Side-chain substitutions in a minibinder against ribonuclease H

The target was ribonuclease H from Alphaproteobacteria: MEEYVIYTDGACLGNPGPGGWAAVIIQRGTNEKIISGREADSTNNKMELLAVIKALESFEQKGKRVTVYTDSTYVYKGITAWIESWMKNKWRNSSGGAVKNKEMWVRLHGIAAAHTVRWLWVKAHNGDHYNEIVDRVARKEAASFTNCEPE

The starting design was an 80-residue minibinder: MSRRQRRLIEEAMELADNYIRSGNPAFLRRLRRVVRRLKRAARHSSPALRRLVRRAQRLLKDPGNVEDAFEALDNFLKRQ

In silico complex, binder last:
């Protein structure tokens, strides 16, 4: 039985472009919190990955039982399937080139291993309350770069 | 977006997934064919769908970009 439920999302205005990420972390039977951030020059996949990484890294102690919801098929397939092939192939793709976002994948794999994580996929824009929250927060973070603020 | 266009996008994502998992070049060849079919099916469609197809074709010139092509297709469906 999970102790925590996490929803994550990332957004990018352009790809590459200004990025934002968000996570809602729900402790069963007690409370919930939202964390978020932005990155000036990123990609959608990087923000999706970063949201999950930041959420799992936010735990001060290891050994948490966690369910993570993502609407990113890239993150979901990556952590549940592709990462095994990448590690077996020394992080080279089939053409011999470097796997994109390798450092983030290594980081995610490492922090996920410190916990017991169940990965679930949720359809974006399908009425899921927490998925809609993280989508909105991530997009707001990304948009914060384009509000004509002095640089 | 038509049901046929959605089905082609989903097929492309499945082929990309199979290629990433296996490295089997047959999946990449089939993926490139499906994207060409999608281009023809989307010829008179929205600018967003036509831009997606052009980007996917550019990305798929290099097998190292299959994950990026998968992401582009996924993000498009996410917005539908």
């Amino acid at each position: 039985m999970e102790e925590y439920v996490i929803y994550t999302d990332g957004a990018c205005l352009g790809n590459p472009g200004p990025g934002g990420w968000a996570a809602v972390i729900i402790q069963r039977g007690t409370n919930e919190k939202i964390i978020s951030g932005r990155e000036a020059d990123s990609t959608n996949n990087k923000m999706e990955l970063l949201a999950v990484i930041k959420a799992l890294e936010s735990f001060e102690q290891k050994g948490k039982r966690v369910t993570v919801y993502t609407d990113s098929t890239y993150v979901y397939k990556g952590i549940t399937a592709w990462i095994e092939s990448w590690m077996k192939n020394k992080w080279r793709n089939s053409s011999g080139g470097a796997v994109k976002n390798k450092e983030m994948w290594v980081r995610l794999h490492g922090i996920a291993a410190a916990h017991t994580v169940r990965w679930l996929w949720v359809k974006a824009h399908n009425g899921d309350h927490y998925n809609e929250i993280v989508d909105r927060v991530a997009r707001k973070e990304a948009a914060s770069f384009t509000n004509c603020e002095p640089e | 977006m038509s049901r046929r266009q959605r089905r082609l996008i989903e097929e492309a994502m499945e082929l990309a997934d199979n290629y990433i998992r296996s490295g089997n070049p047959a999946f990449l060849r089939r993926l490139r064919r499906v994207v060409r079919r999608l281009k023809r099916a989307a010829r008179h469609s929205s600018p967003a769908l036509r831009r997606l197809v052009r980007r996917a074709q550019r990305l798929l010139k290099d097998p190292g970009n299959v994950e990026d092509a998968f992401e582009a297709l996924d993000n498009f469906l996410k917005r539908q």

The binder faced the target with its first and fourth helices. Helix 1 lay against a largely aromatic and polar patch formed by the target's Thr73, Lys77, Trp82, Ser85 and Trp86, and the nearby Ser94 loop. Helix 4 ran from the target's Lys100, past Asn15, Asn44, Asn45 and Tyr74, to an acidic cluster of Asp9, Glu48 and Asp71. All structures and outcomes described here were computed, and none has been tested in the laboratory. Each candidate was made from, and compared with, the best design up to that point, called the reference. Substitutions always refer to the binder.

The first candidate, p.Asp17Ser/p.Phe70His/p.Asp74Glu, had a strongly negative predicted effect. In the starting design, binder Asp17 formed a salt bridge with target Lys77, Phe70 rested against target Thr73, Tyr74 and Trp82, and Asp74 hydrogen-bonded to target Thr73. The candidate could not be placed reliably on the target, so the loss could not be traced to any one substitution.

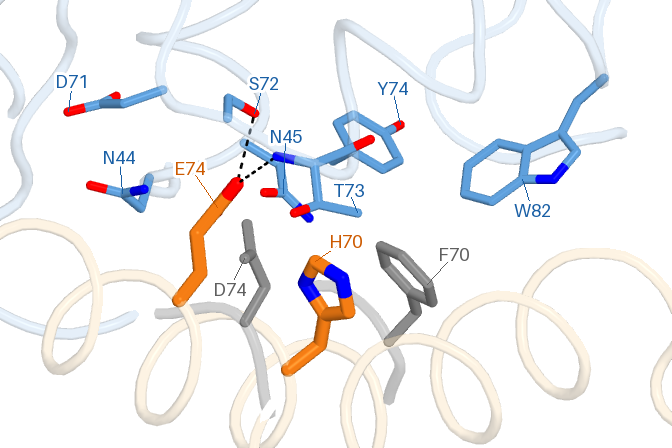
The substitutions p.Asp74Glu and p.Phe70His near target Thr73, Tyr74 and Trp82, with old side chains in gray, new ones in orange and target residues in blue. Only one of the repeated predictions is pictured each time, with dashes for its possible hydrogen bonds; the text follows the consensus of the predictions, so the two can differ.

On its own, p.Asp17Ser was predicted to bind much more tightly. Serine in helix 1 gave up the salt bridge but stayed against target Lys77, nestled against Trp82 and hydrogen-bonded to it, now through the backbone as well. Binder Glu14 took over the pairing with Lys77, and binder Tyr19 and Pro63 gained backbone hydrogen bonds to target Ser94 and Ser95. A small, neutral side chain probably fitted beside the tryptophan better than a carboxylate, which is costly to strip of water. This candidate became the reference.

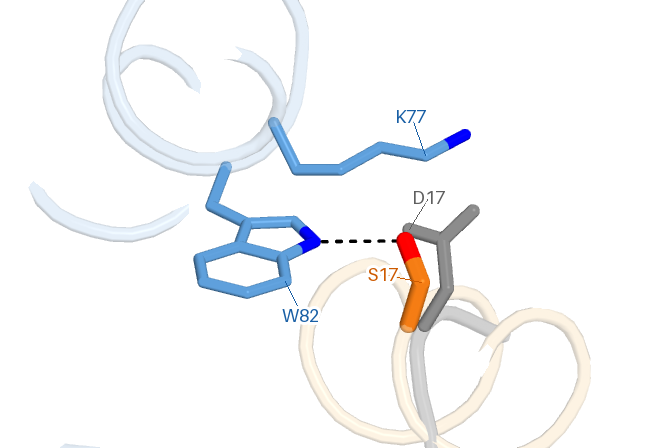
The substitution p.Asp17Ser beside target Lys77 and Trp82.

Predicted affinity decreased sharply with p.Glu14Trp/p.Glu67Asp/p.Arg79Lys. Tryptophan lost the salt bridge to target Lys77 and found no lasting partner. In helix 4, Glu67 had hydrogen-bonded to the backbone of target Lys100, whereas the shorter aspartate only grazed that residue. Lysine at 79 lost a marginal contact with target Cys12, and binder Glu71 lost its hydrogen bond to target Asn15. Any of these losses could have contributed.

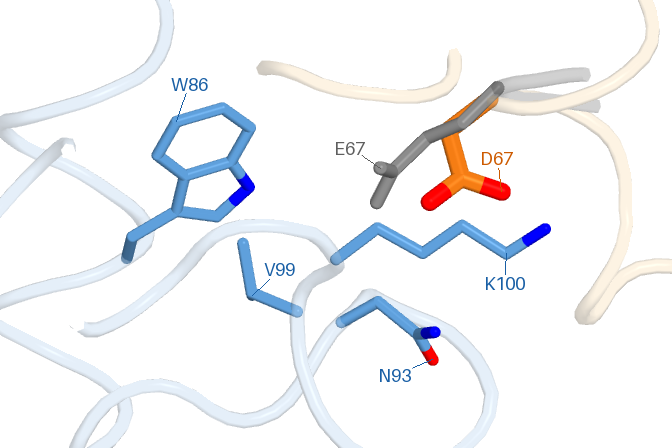
The substitution p.Glu67Asp near target Trp86, Val99 and Lys100.

The single substitution p.Asp74Asn was predicted to destabilize the complex severely. Binder Asp74, in helix 4, had hydrogen-bonded to the side chain of target Thr73 and the backbones of Thr73 and Tyr74. Asparagine merely brushed these residues, and binder Ser17 slipped away from target Lys77. Thr73 and Tyr74 begin a helix, where exposed backbone NH groups and the helix dipole attract a negative charge. A neutral amide of the same size was probably a poor replacement for that reason.

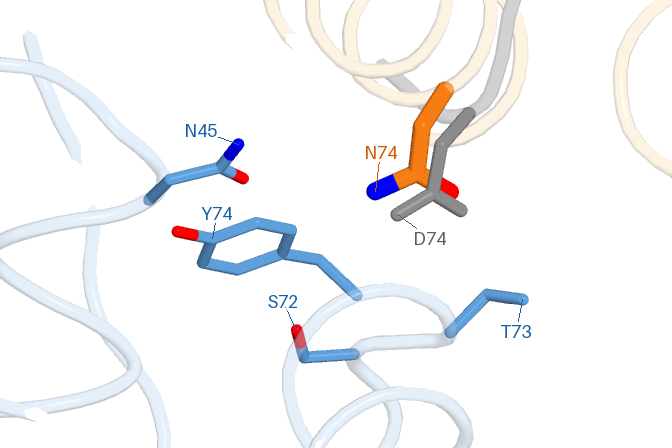
The substitution p.Asp74Asn beside target Ser72, Thr73 and Tyr74.

The candidate p.Glu14Thr/p.Glu71Asp/p.Lys78Gln came out far behind in the prediction, with no dependable binding arrangement. It removed the partner of target Lys77, shortened the helix 4 side chain that reached target Asn15, and neutralized binder Lys78, which had formed salt bridges with target Asp9, Glu48 and Asp71. Leaving that cluster without a positive charge was a plausible cause, although this was not tested separately.

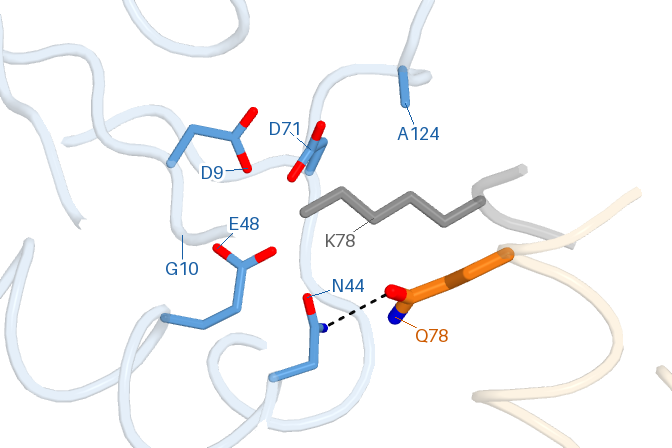
The substitution p.Lys78Gln facing target Asp9, Glu48 and Asp71.

With p.Lys78Arg, predicted affinity was essentially unchanged. Arginine kept the salt bridges to the acidic cluster. It lost lysine's hydrogen bonds to target Gly10 and His125 but gained one to the backbone of target Asp71. The cluster appeared to accept either long, positively charged side chain, and the reference kept its lysine.

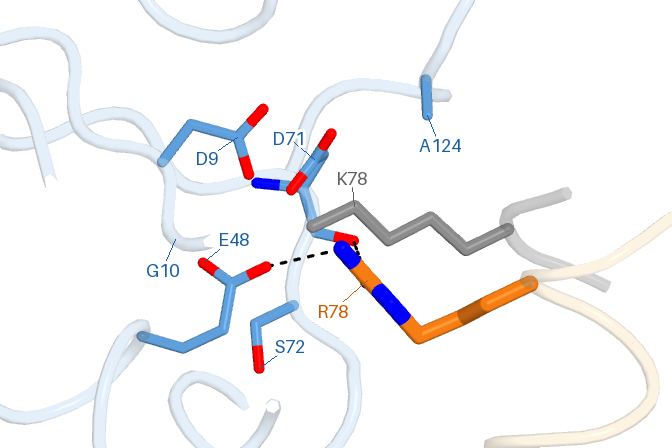
The substitution p.Lys78Arg among target Asp9, Gly10, Glu48 and Asp71.

For p.Glu14Arg/p.Gly23Ala/p.Phe70Tyr, the predicted effect was strongly negative. No trustworthy complex emerged, so only the old contacts offered clues. Arginine put a positive charge where glutamate had paired with target Lys77. Alanine may have restricted the loop in which Gly23 made a backbone hydrogen bond to target Ser94, and tyrosine added a hydroxyl to a ring already lying against target Thr73, Tyr74 and Trp82.

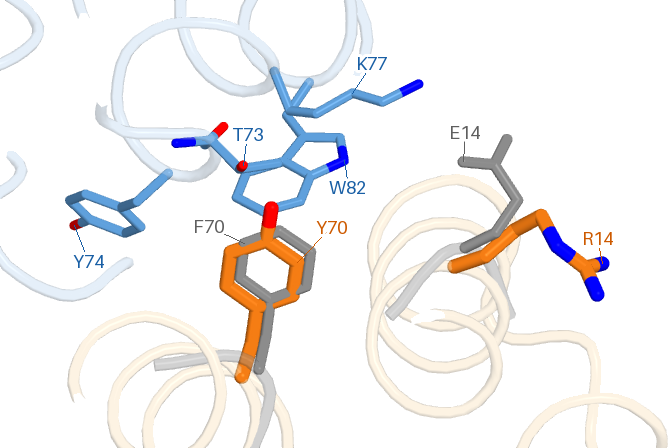
The substitutions p.Phe70Tyr and p.Glu14Arg near target Thr73, Tyr74, Lys77 and Trp82.

The combination p.Arg21Leu/p.Leu31Ala/p.Asn75Tyr was predicted to stabilize the complex. In helix 4, Asn75 had touched only target Asn44. Tyrosine retained that contact, lay against Asn15 and reached the backbones of Cys12 and Gly14 with hydrogen bonds. In helix 1, leucine kept arginine's contacts with target Ala81 and Ser85 and added nonpolar contact with Trp82. Position 31, in helix 2, stayed clear of the target, while binder Pro63 and Gly64 lost backbone hydrogen bonds to target Ser95. Both Tyr75 and Leu21 could plausibly explain the gain, and all three substitutions passed into the new reference.

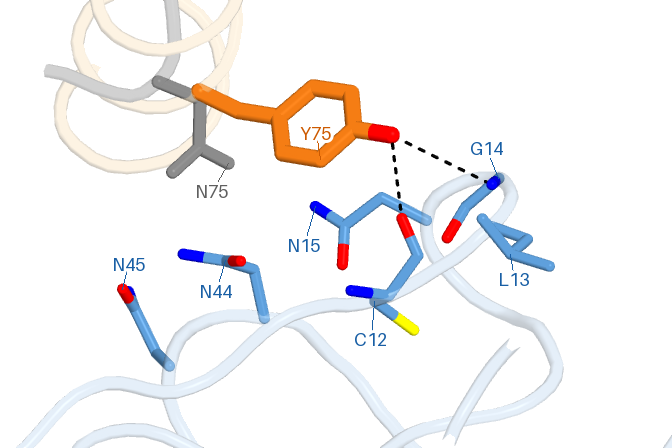
The substitution p.Asn75Tyr beside target Cys12, Gly14, Asn15 and Asn44.

Predicted affinity increased greatly with p.Asp74Glu. In the current reference, binder Asp74 made only glancing contact with the target. Glutamate, longer by one methylene group, restored the hydrogen bonds to the Thr73 side chain and the Thr73 and Tyr74 backbones, and also lay against Ser72. Binder Glu71 gained a hydrogen bond to the backbone of target Asn45. The extra length apparently delivered the negative charge to the start of the target helix, where aspartate now fell short. This candidate became the reference.

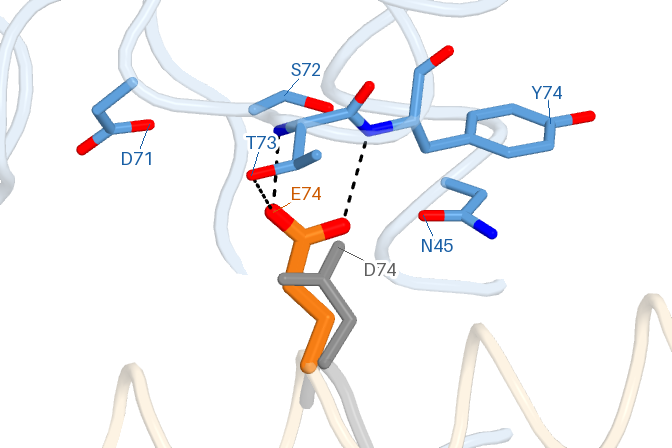
The substitution p.Asp74Glu beside target Ser72, Thr73 and Tyr74.

The candidate p.Asn18Asp/p.Ser45Gly/p.Glu74Asp was predicted to bind far more weakly. Binder positions 18 and 45 had no persistent contact with the target before or after. Aspartate at 74 again lost the hydrogen bonds to target Thr73 and Tyr74, and a new contact between binder Phe70 and target Lys77 did not make up the difference. As this mirrored the preceding result, the shorter acid was the likeliest cause.

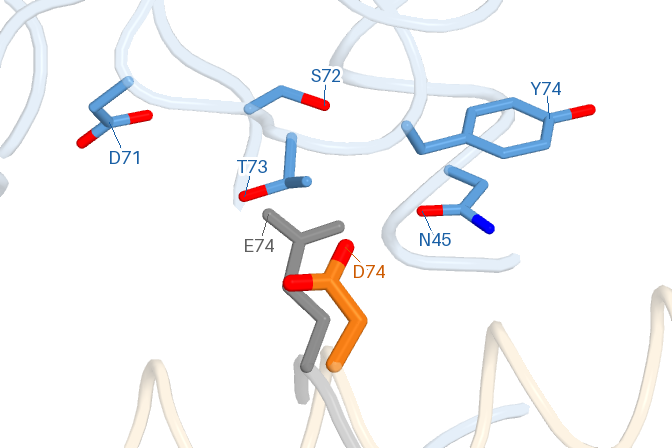
The substitution p.Glu74Asp beside target Ser72, Thr73 and Tyr74.

Tested in the newer reference, p.Lys78Arg came out about level in the prediction. Arginine preserved the salt bridges to target Asp9, Glu48 and Asp71, and this time the hydrogen bond to Gly10 too. The bond to target His125 was lost, as was the contact of binder Glu74 with target Ser72. Charge again seemed to matter more than the finer contacts, and Lys78 stayed.

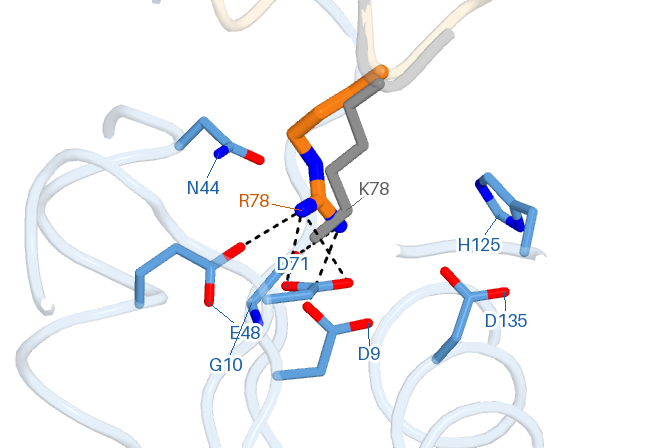
The substitution p.Lys78Arg among target Asp9, Gly10, Glu48, Asp71 and His125.

A large destabilization was predicted for p.Tyr19Asp/p.Gly23Thr/p.Glu74Gln, whose position on the target was left uncertain. Binder Tyr19 and Gly23 had both made backbone hydrogen bonds to target Ser94, and Glu74 had engaged target Thr73 and Tyr74. Glutamine has the length of glutamate without its charge, so the result agreed with that of p.Asp74Asn, but the changes facing Ser94 may also have been responsible.

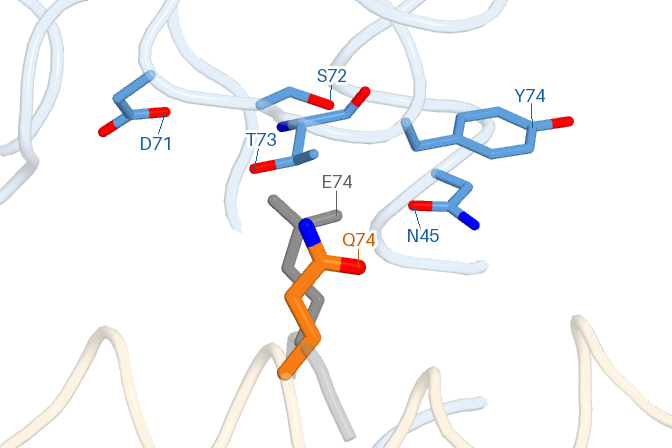
The substitution p.Glu74Gln near target Ser72, Thr73 and Tyr74, with the candidate superimposed on the pose of the reference.

With p.Leu21Ser/p.Glu71His/p.Lys78Asn, predicted affinity fell steeply. Again the modelled complex was too uncertain to interpret. Serine removed the nonpolar side chain that had met target Ala81 and Trp82, histidine replaced the glutamate bonded to target Asn15 and Asn45, and asparagine took the positive charge away from the acidic cluster. Both candidates with a neutral residue at 78 had thus fared badly, though both also altered position 71.

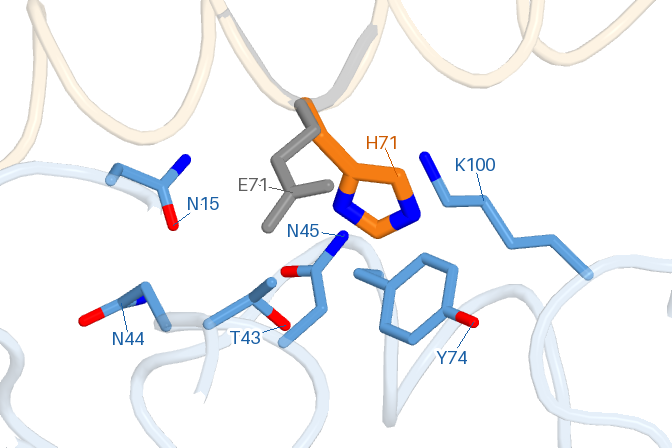
The substitution p.Glu71His near target Asn15, Asn44 and Asn45, with the candidate superimposed on the pose of the reference.

The predicted effect of p.Glu14Gln was negligible. A hydrogen bond replaced the salt bridge to target Lys77, suggesting that this helix 1 position did not need a negative charge. Loss of that charge alone was therefore unlikely to explain the earlier results with tryptophan, threonine or arginine here. Glu14 was retained.

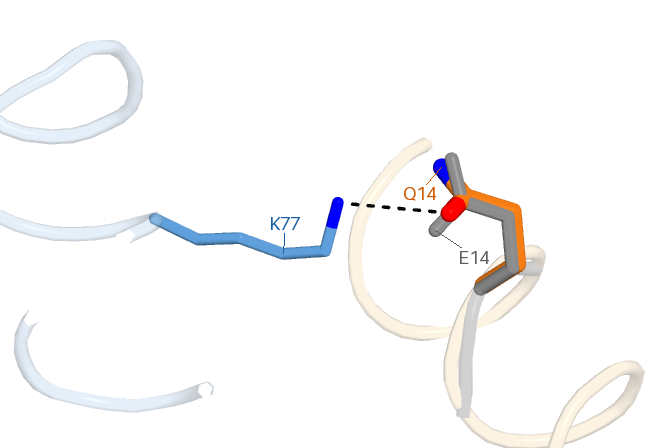
The substitution p.Glu14Gln beside target Lys77.

The candidate p.Phe70His was predicted to bind about as tightly as the reference, which kept Phe70. Histidine stayed against target Thr73 and Tyr74 and added a hydrogen bond to Thr73, but lost contact with Trp82. Binder Ser17 lost a hydrogen bond to Trp82, and binder Glu71 exchanged its bond to target Asn15 for one to the Asn44 backbone. The gains and losses apparently balanced.

Each substitution of the first candidate had now proved helpful or harmless when made singly, albeit in different references. The contacts did not explain their poor showing together, which indicated that a substitution's effect can depend on its neighbors.

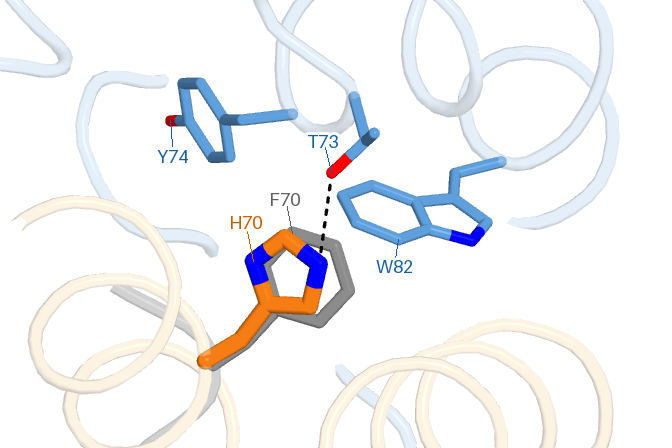
The substitution p.Phe70His near target Thr73, Tyr74 and Trp82.

Predicted affinity held steady with p.Tyr19Glu. Tyrosine in helix 1 had lain against target Ser94 and formed a backbone hydrogen bond with it. Glutamate made a hydrogen bond of its own to Ser94, while binder Ile20 and Gly23 lost theirs. This loop seemed to tolerate more than one way of being held, and Tyr19 remained.

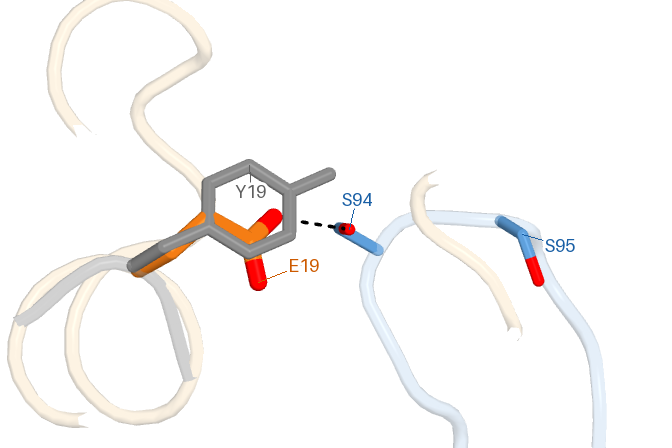
The substitution p.Tyr19Glu beside target Ser94 and Ser95.

The substitution p.Tyr75Glu came out behind in the prediction. Glutamate hydrogen-bonded to target Asn15 and Asn44 but lost tyrosine's bonds to the Cys12 and Gly14 backbones. Binder Glu71 and Lys78 also lost hydrogen bonds to target Asn45 and Gly10, and binder Arg6 came close to the similarly charged target Lys123. Tyrosine probably suited this loop because it combined a broad ring with a far-reaching hydroxyl, and it was kept.

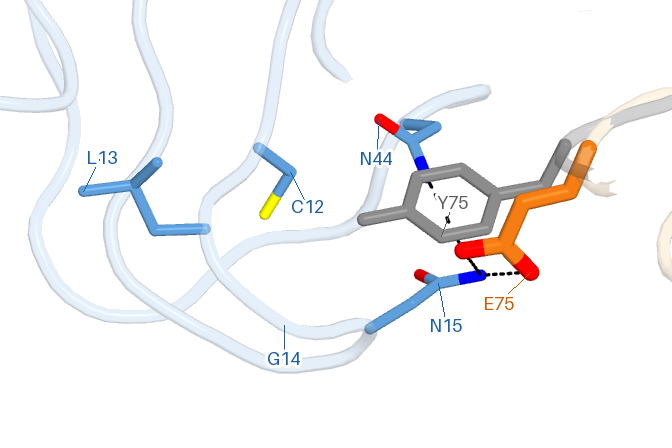
The substitution p.Tyr75Glu beside target Cys12, Gly14, Asn15 and Asn44.

The best design overall was therefore the reference established by p.Asp74Glu. It differed from the start by p.Asp17Ser/p.Arg21Leu/p.Leu31Ala/p.Asp74Glu/p.Asn75Tyr, had a confidently modelled interface, and was predicted to bind far more tightly than the starting design.

Its sequence was: MSRRQRRLIEEAMELASNYILSGNPAFLRRARRVVRRLKRAARHSSPALRRLVRRAQRLLKDPGNVEDAFEALEYFLKRQ

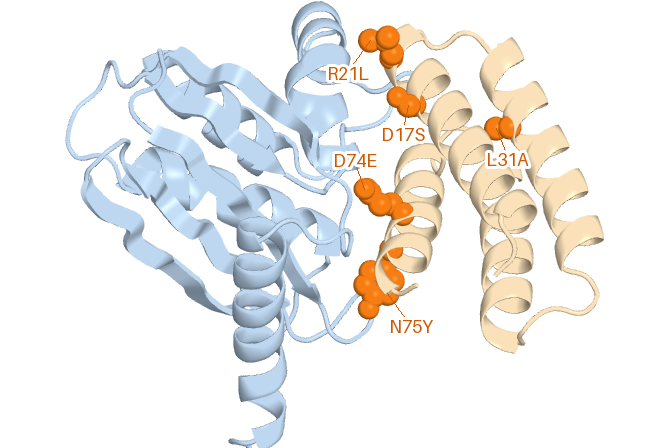
The whole final complex, with the target in pale blue, the binder in pale orange and side chains that differ from the start as orange spheres.

In helix 4, the predictions favored an acid at position 74 long enough to reach the backbone of target Thr73 and Tyr74, with glutamate best in the final setting. They favored tyrosine at 75 against the target's Cys12 to Asn15 loop, and lysine or arginine at 78 facing target Asp9, Glu48 and Asp71. Binder Glu67 and Asp68 held target Lys100, and Glu71 held target Asn15 and Asn45, though none of the three was varied alone. In helix 1, the predictions favored a small, neutral serine at 17 beside target Trp82, with nonpolar Ile20 and Leu21 completing that patch. There was latitude for glutamate or glutamine at 14, tyrosine or glutamate at 19, and phenylalanine or histidine at 70.

The clearest things to avoid were aspartate at 17, a neutral amide or an acid that falls short at 74, and glutamate in place of Tyr75. Neutralizing position 78, shortening the acids at 67 and 71, and replacing Gly23 were also disfavored, but only in combination with other substitutions, so their individual costs remained uncertain.